A methionine lay in the middle of the helical binding site, its flexible, sulfur-containing side chain within reach of both helices of a 64-residue minibinder. Around it the target, a YbaB/EbfC family DNA-binding protein from Micromonospora, presented leucines and further methionines interspersed with polar and charged residues.

Target sequence: MTGPNGNAPTGDVMAQLMERMREQLSRGEELRTRLAGLTGRAESEDGLVRVACTAEDPAHELHLDPRALRLPATDLAELIADLLRKARADLQRETSEALRELTGPAGPEALVHDPAAAQAKLAQLNDLVSGPLRESTQMLERLRRQLGV

Starting binder sequence: LDELKKETEKLFDEIETKLKKAKKDFKENSSSPGDEEKDKQFKELLKLNSKNKKTFKKIFDILS

Modelled complex:
Amino acid sequence: MTGPNGNAPTGDVMAQLMERMREQLSRGEELRTRLAGLTGRAESEDGLVRVACTAEDPAHELHLDPRALRLPATDLAELIADLLRKARADLQRETSEALRELTGPAGPEALVHDPAAAQAKLAQLNDLVSGPLRESTQMLERLRRQLGV
Amino acid sequence: LDELKKETEKLFDEIETKLKKAKKDFKENSSSPGDEEKDKQFKELLKLNSKNKKTFKKIFDILS
């Protein structure tokens, strides 16, 4: 271990600072992976209709058992609409749980009270971790190679 | 959340301060034209650190 005093070789100080930057960026990459995997699900009581959604695809899955088609069309449509609302609520709960794991026990109160606001915030968050943060990780790796560290 | 935000901003500020010190120490110990490449690399790291700080601040603002 090099001492904490000044006059450390410039390469060692640079390598240490770049590693600290990499560690911070890896926290963002963990967030990106967690958010990409979030799925909200719901099914009917008889299990004949199942739906799933993600932040990117509100109609990620729709499975109908042929026996579900015995319902009148208006009843089936109302059931599917209800299940989609439940799947979206489940996605909000999964999102809040994931964000709570990242932020600790304090928890974000806004996400608990307003599911629509939580969905909008999730989309903004996903944009940041999929674009700018990922570009920063790639740039840091390139600079690390250029500096020979 | 607020504690994590403050801690994260403090870490980026510490990185900025140490990068500026390392850049200044490098300049004081070197005066050759080849030092322009190293000086450019320090500037790129400082810009990257500033960009990262802004990005994380936006993330925490969204989460709060």

Every effect reported here rested on a structure prediction model's assessment of the interface, so structures and outcomes alike were computed rather than measured. Each trial edited the working design, the best binder up to that point.

The first trial, L4Y with I59V, was predicted to be deleterious. The tyrosine gained a contact with target R27, but the shorter valine kept only L128 of the target pair L125 and L128. The binder also shifted, and its L1 left target T103.

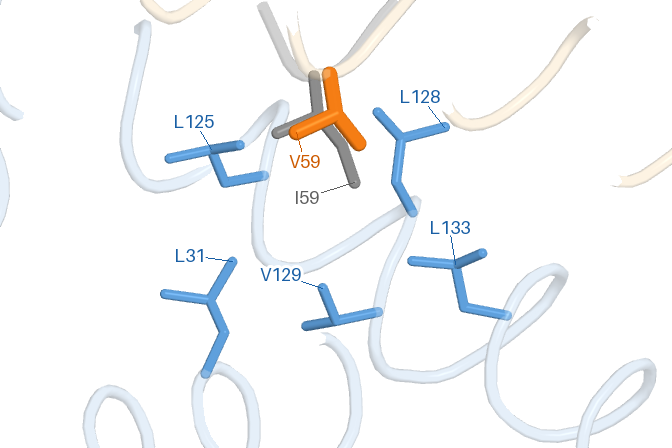
I59V near target L125, L128 and V129, with the old side chain in gray, the new one in orange and target residues in blue. Dashes in these pictures mark polar contacts in a single prediction; the discussion ignores those that don't recur across predictions.

L1Y with F42N was expected to give a weaker binder. The leucine had rested on target T103 and the phenylalanine on target T10 and M14, whereas their replacements only grazed target L102 and M14, respectively. Reduced packing at both ends of the interface was a plausible cause.

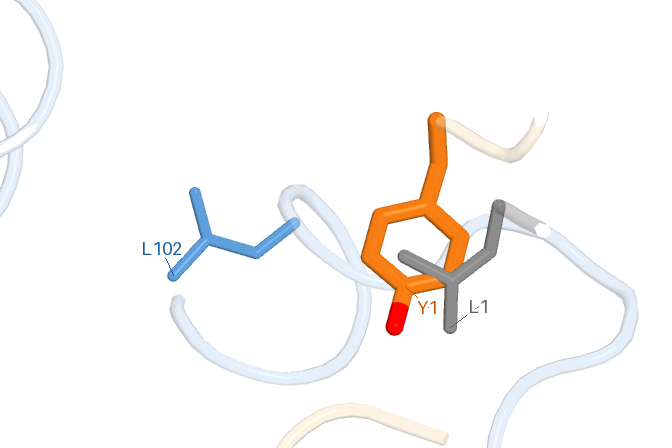
L1Y beside target L102, with the old binder laid onto the new pose.

N52P with F56M was predicted to be severely damaging. Binder N52 had hydrogen-bonded to target S136, and F56 had covered target Q24, L25 and L133, but the variant could not be placed reliably. Proline, which lacks a backbone amide hydrogen, may have disrupted the second helix.

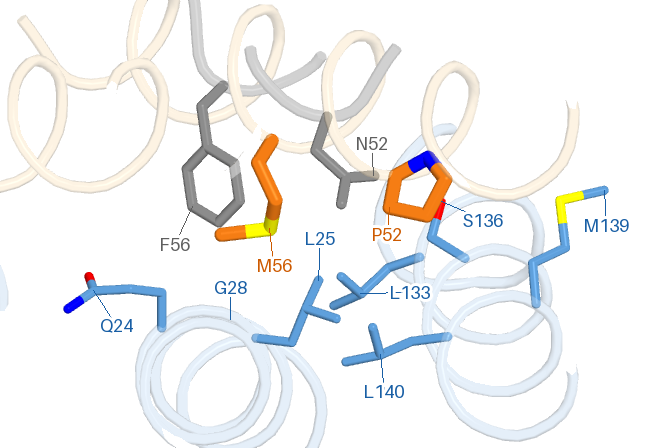
N52P and F56M among target Q24, L25, L133 and S136.

For L1Y, L48D and L63F together, the prediction was strongly deleterious, and no dependable binding arrangement emerged. Binder L1 and L63 had both touched target T103, while L48 had nestled among target M21, S136, M139 and L140. Burying a carboxylate there was probably costly, although the aromatic edits could have contributed.

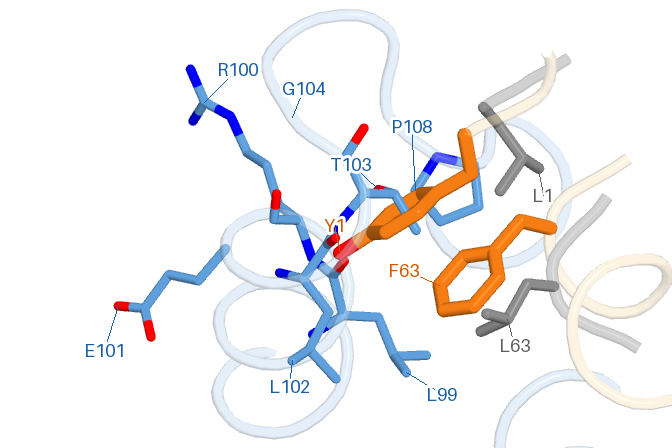
L63F and L1Y near target L99, L102 and T103, with the variant laid onto the earlier pose.

F12W, Q41E and K51R were predicted to be neutral as a set. Binder positions 12 and 41 kept their respective contacts with target Q24 and L147. The arginine preserved the salt bridge to target E135 and exchanged packing against P132 for a hydrogen bond to S136.

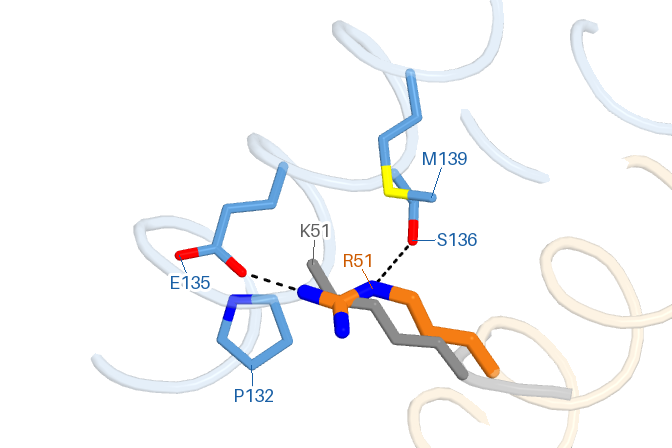
K51R alongside target P132, E135 and S136.

L45M with K51S was predicted to be tolerated, without gain. Methionine added target L17 and M21 to the leucine's partners M14, M18 and L143, while serine gave up target P132 and the salt bridge to E135. The effects may have cancelled, or both may have been small.

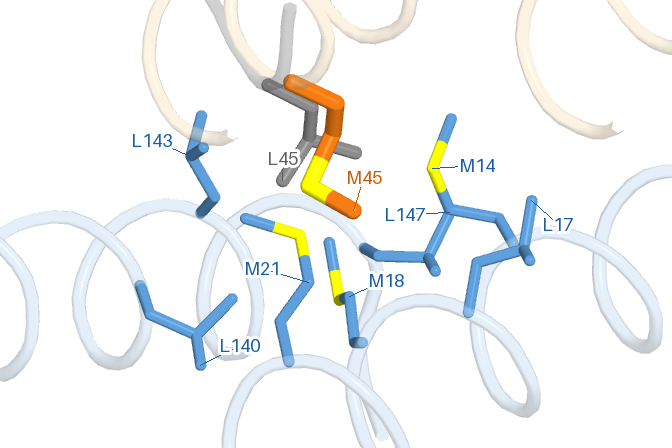
L45M among target M14, L17, M18, M21 and L143.

The variant carrying F12L and I62K was expected to be a weaker binder. It adopted a different pose, in which position 12 moved from target Q24 to L133. Position 62 left target K121, Q124 and L125 for A36 and a salt bridge with E56, suggesting that a charge suited the isoleucine's original seat poorly.

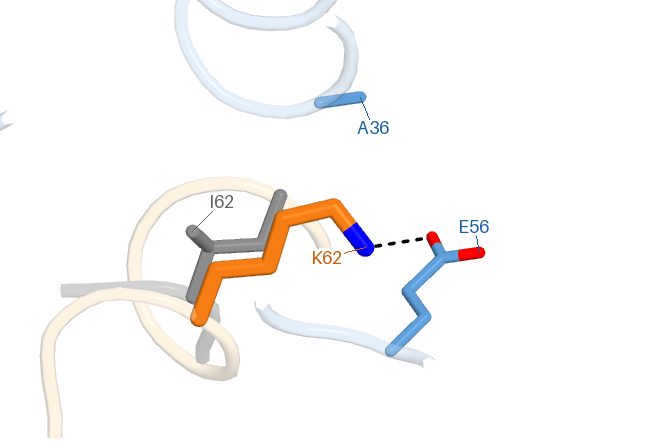
I62K with target A36 and E56, the old binder laid onto the new pose.

L11T with Q41I, still on the starting sequence, was predicted to be beneficial and became the working design. Threonine retained the leucine's contact with target Q24. Where the glutamine had reached only target L147, isoleucine also met M14 and Q146. This nonpolar link between two target segments was the likelier source of the gain, though neither edit was tested alone.

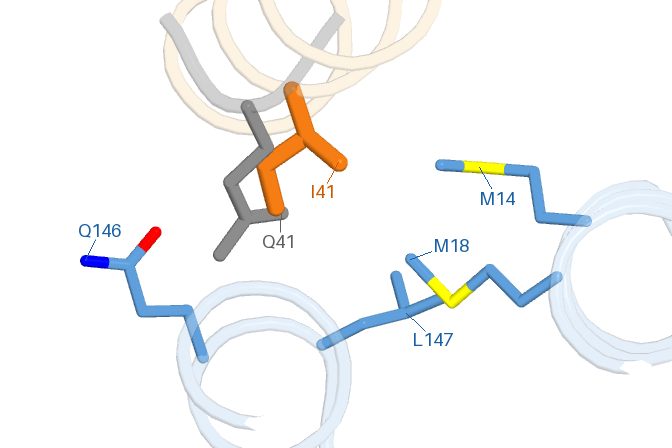
Q41I near target M14, Q146 and L147.

T11L with N52Y was predicted to be highly damaging. The restored leucine still touched target Q24. Tyrosine replaced the asparagine's hydrogen bond with one to the backbone of target S136 and lay against M21 and L25. Elsewhere, binder F56 gained target R27 and binder I41 lost target Q146. These contacts did not explain so large a loss, though the ring may have been too bulky.

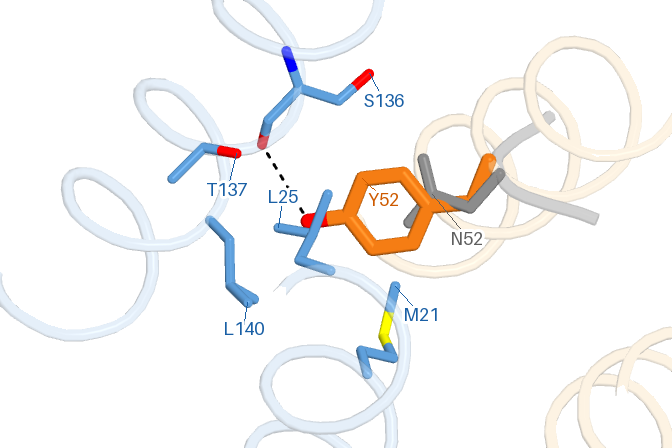
N52Y among target M21, L25 and S136.

E37K with N52I was predicted to be advantageous, and both edits were carried forward. The glutamate had only brushed target Q146, whereas lysine lay against it and hydrogen-bonded to its backbone. Isoleucine traded the hydrogen bond to target S136 for packing against M21, L25 and S136, plausibly fitting this largely nonpolar recess better than tyrosine had. Further along the helix, binder I59 moved from target L128 to V129.

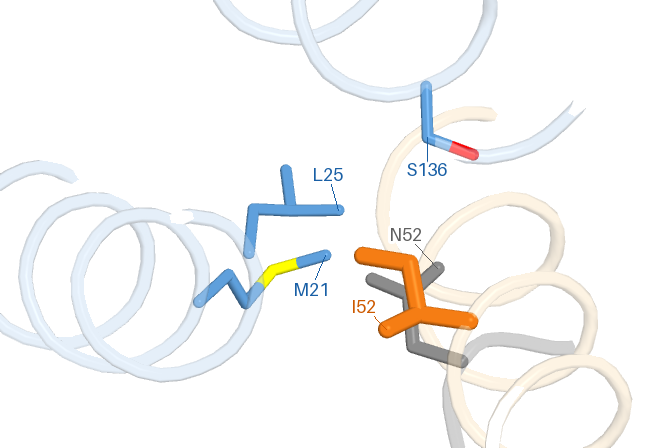
N52I among target M21, L25 and S136.

A weaker binder was expected from E44K, F56Q and L63M. Position 44 stayed against target L143 despite the charge reversal, and position 63 kept target L125 while exchanging L99 for L102 and T103. Glutamine, however, found no stable partner where the phenylalanine had covered target Q24 and G28, making loss of the ring a likely cause.

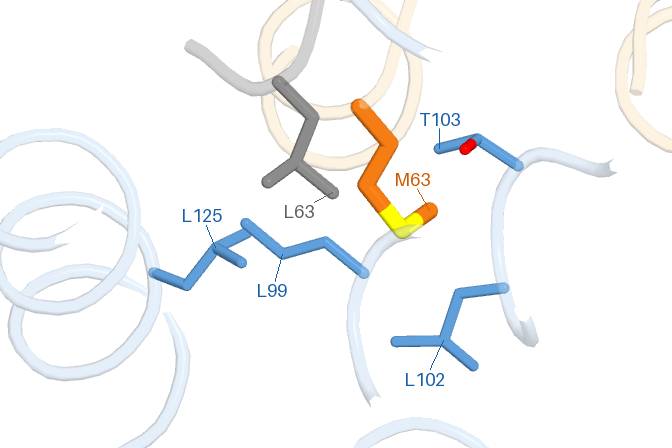
L63M near target L99, L102, T103 and L125.

The combination of L4D, L19F and L45W was predicted to be deleterious. Aspartate lost the leucine's faint contacts with target R27 and L102. Phenylalanine reached beyond target L17 to M14 and M21, while tryptophan exchanged target M21 for M14. The larger rings may have displaced their neighbors, since binder I41 lost target M14 and binder K37 lost its hydrogen bond.

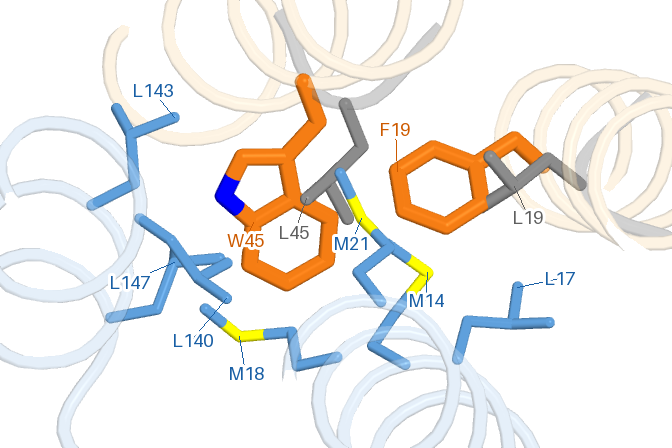
L45W and L19F among target M14, L17, M18, M21 and L143.

T11N, F26T and F56W were predicted to be beneficial, and all three entered the working design. Position 11 left target Q24 to hydrogen-bond with R20, and position 26 nearly lost target T10. Tryptophan lay over target R27 and G28 and hydrogen-bonded to the backbone of Q24, which phenylalanine could not do. A glycine leaves room on a helix for a broad ring, so this fit may have helped, but the edits were not separated.

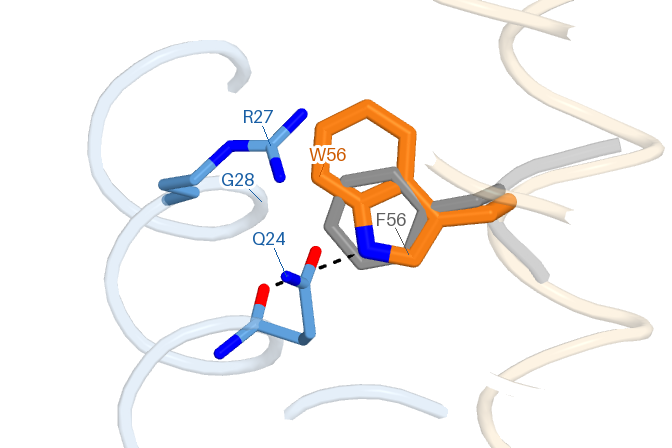
F56W beside target Q24, R27 and G28.

L48F, I52A and L63Q together were predicted to be severely damaging. The binder took up another pose, with position 48 touching target M21 and R22 and abandoning S136, M139 and L140. Alanine kept only target L25, and glutamine only target L99. Changing the size or polarity of three aliphatic residues apparently undid the fit of the second helix.

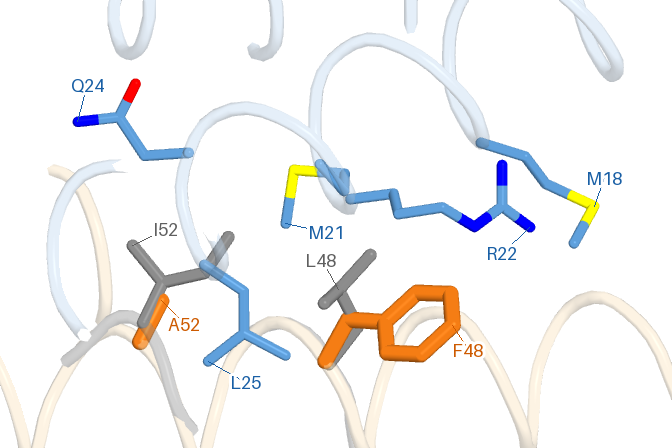
L48F and I52A near target M21, R22 and L25, with the old binder laid onto the new pose.

L4Y with L48H was expected to yield a weaker binder. Tyrosine left target T103 to pack and hydrogen-bond with R27. Histidine retained only target M139 from the leucine's pocket, binder I52 lost target M21, and the salt bridge from binder K51 broke. A polar ring seemed a poor substitute for leucine at position 48.

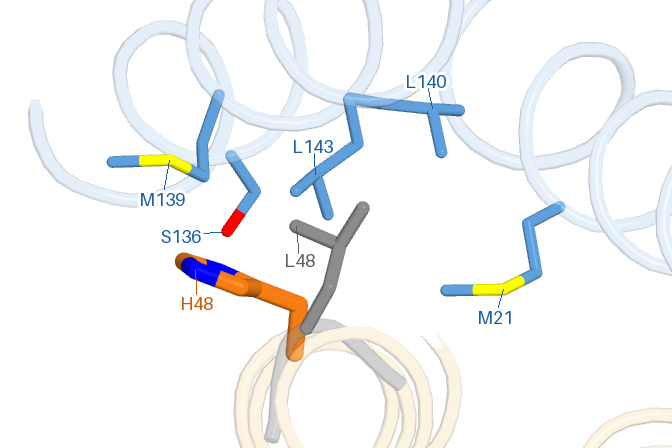
L48H among target M21, S136, M139 and L140.

N11T with I62V was predicted to be neutral and was not retained. Threonine exchanged the hydrogen bond to target R20 for contact with Q24, suggesting that this bond was dispensable. Valine lost target L128 but kept K121, Q124 and L125, adding a backbone hydrogen bond to K121.

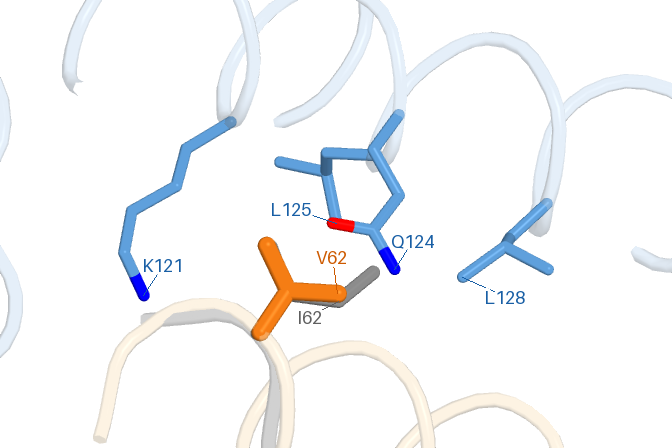
I62V beside target K121, Q124, L125 and L128.

F42N with T55V was predicted to be deleterious. Valine added target P132 to the threonine's partners V129 and L133, but asparagine kept only M14 of the target pair T10 and M14. Binder L4, I59 and L63 also lost contacts. Both trials containing F42N fared worse, which implicated the missing ring without isolating it.

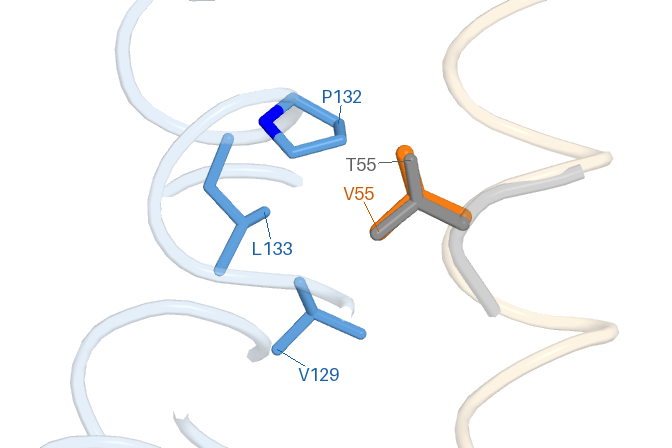
T55V near target V129, P132 and L133.

The best design overall carried L11N, F26T, E37K, Q41I, N52I and F56W relative to the start. It was expected to be a much stronger binder, and its interface was modelled with confidence.

Final binder sequence: LDELKKETEKNFDEIETKLKKAKKDTKENSSSPGDEKKDKIFKELLKLNSKIKKTWKKIFDILS

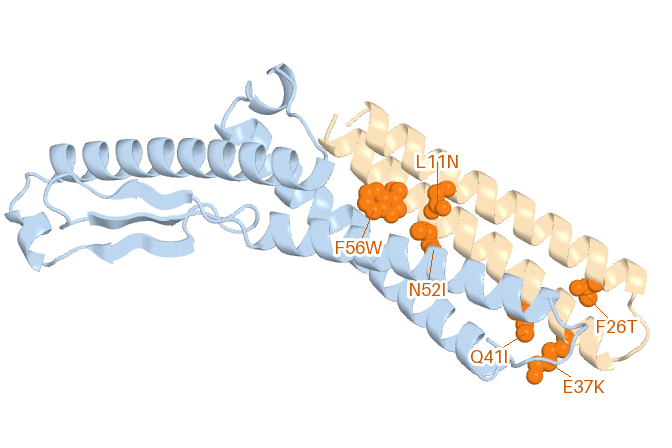
The whole final complex, with the target in pale blue, the binder in pale orange and side chains that differ from the start as orange spheres.

The predictions favored a binder whose second helix laid a mostly aliphatic stripe along the target: I41 against target M14 and L147, then L45, L48 and I52 around target M21, and I59, I62 and L63 toward target V129 and L125. Aromatic rings were favored at binder position 42, over target T10 and M14, and at 56, where tryptophan covered target G28. On the first helix, binder I15 and L19 met target L17, while polar residues lined the edges, with binder N11 and E14 facing target R20 and binder K51 facing target E135.

Conservative changes such as L45M and I62V appeared tolerable, as did variation at position 51. The predictions disfavored designs with charged or aromatic residues at 48, proline, tyrosine or alanine at 52, amides at 42 or 56, lysine at 62, or added bulk at 19 and 45 together. Because edits always came in groups, these preferences remained inferences, but they pointed to nonpolar side chains sized to each recess rather than simply made larger.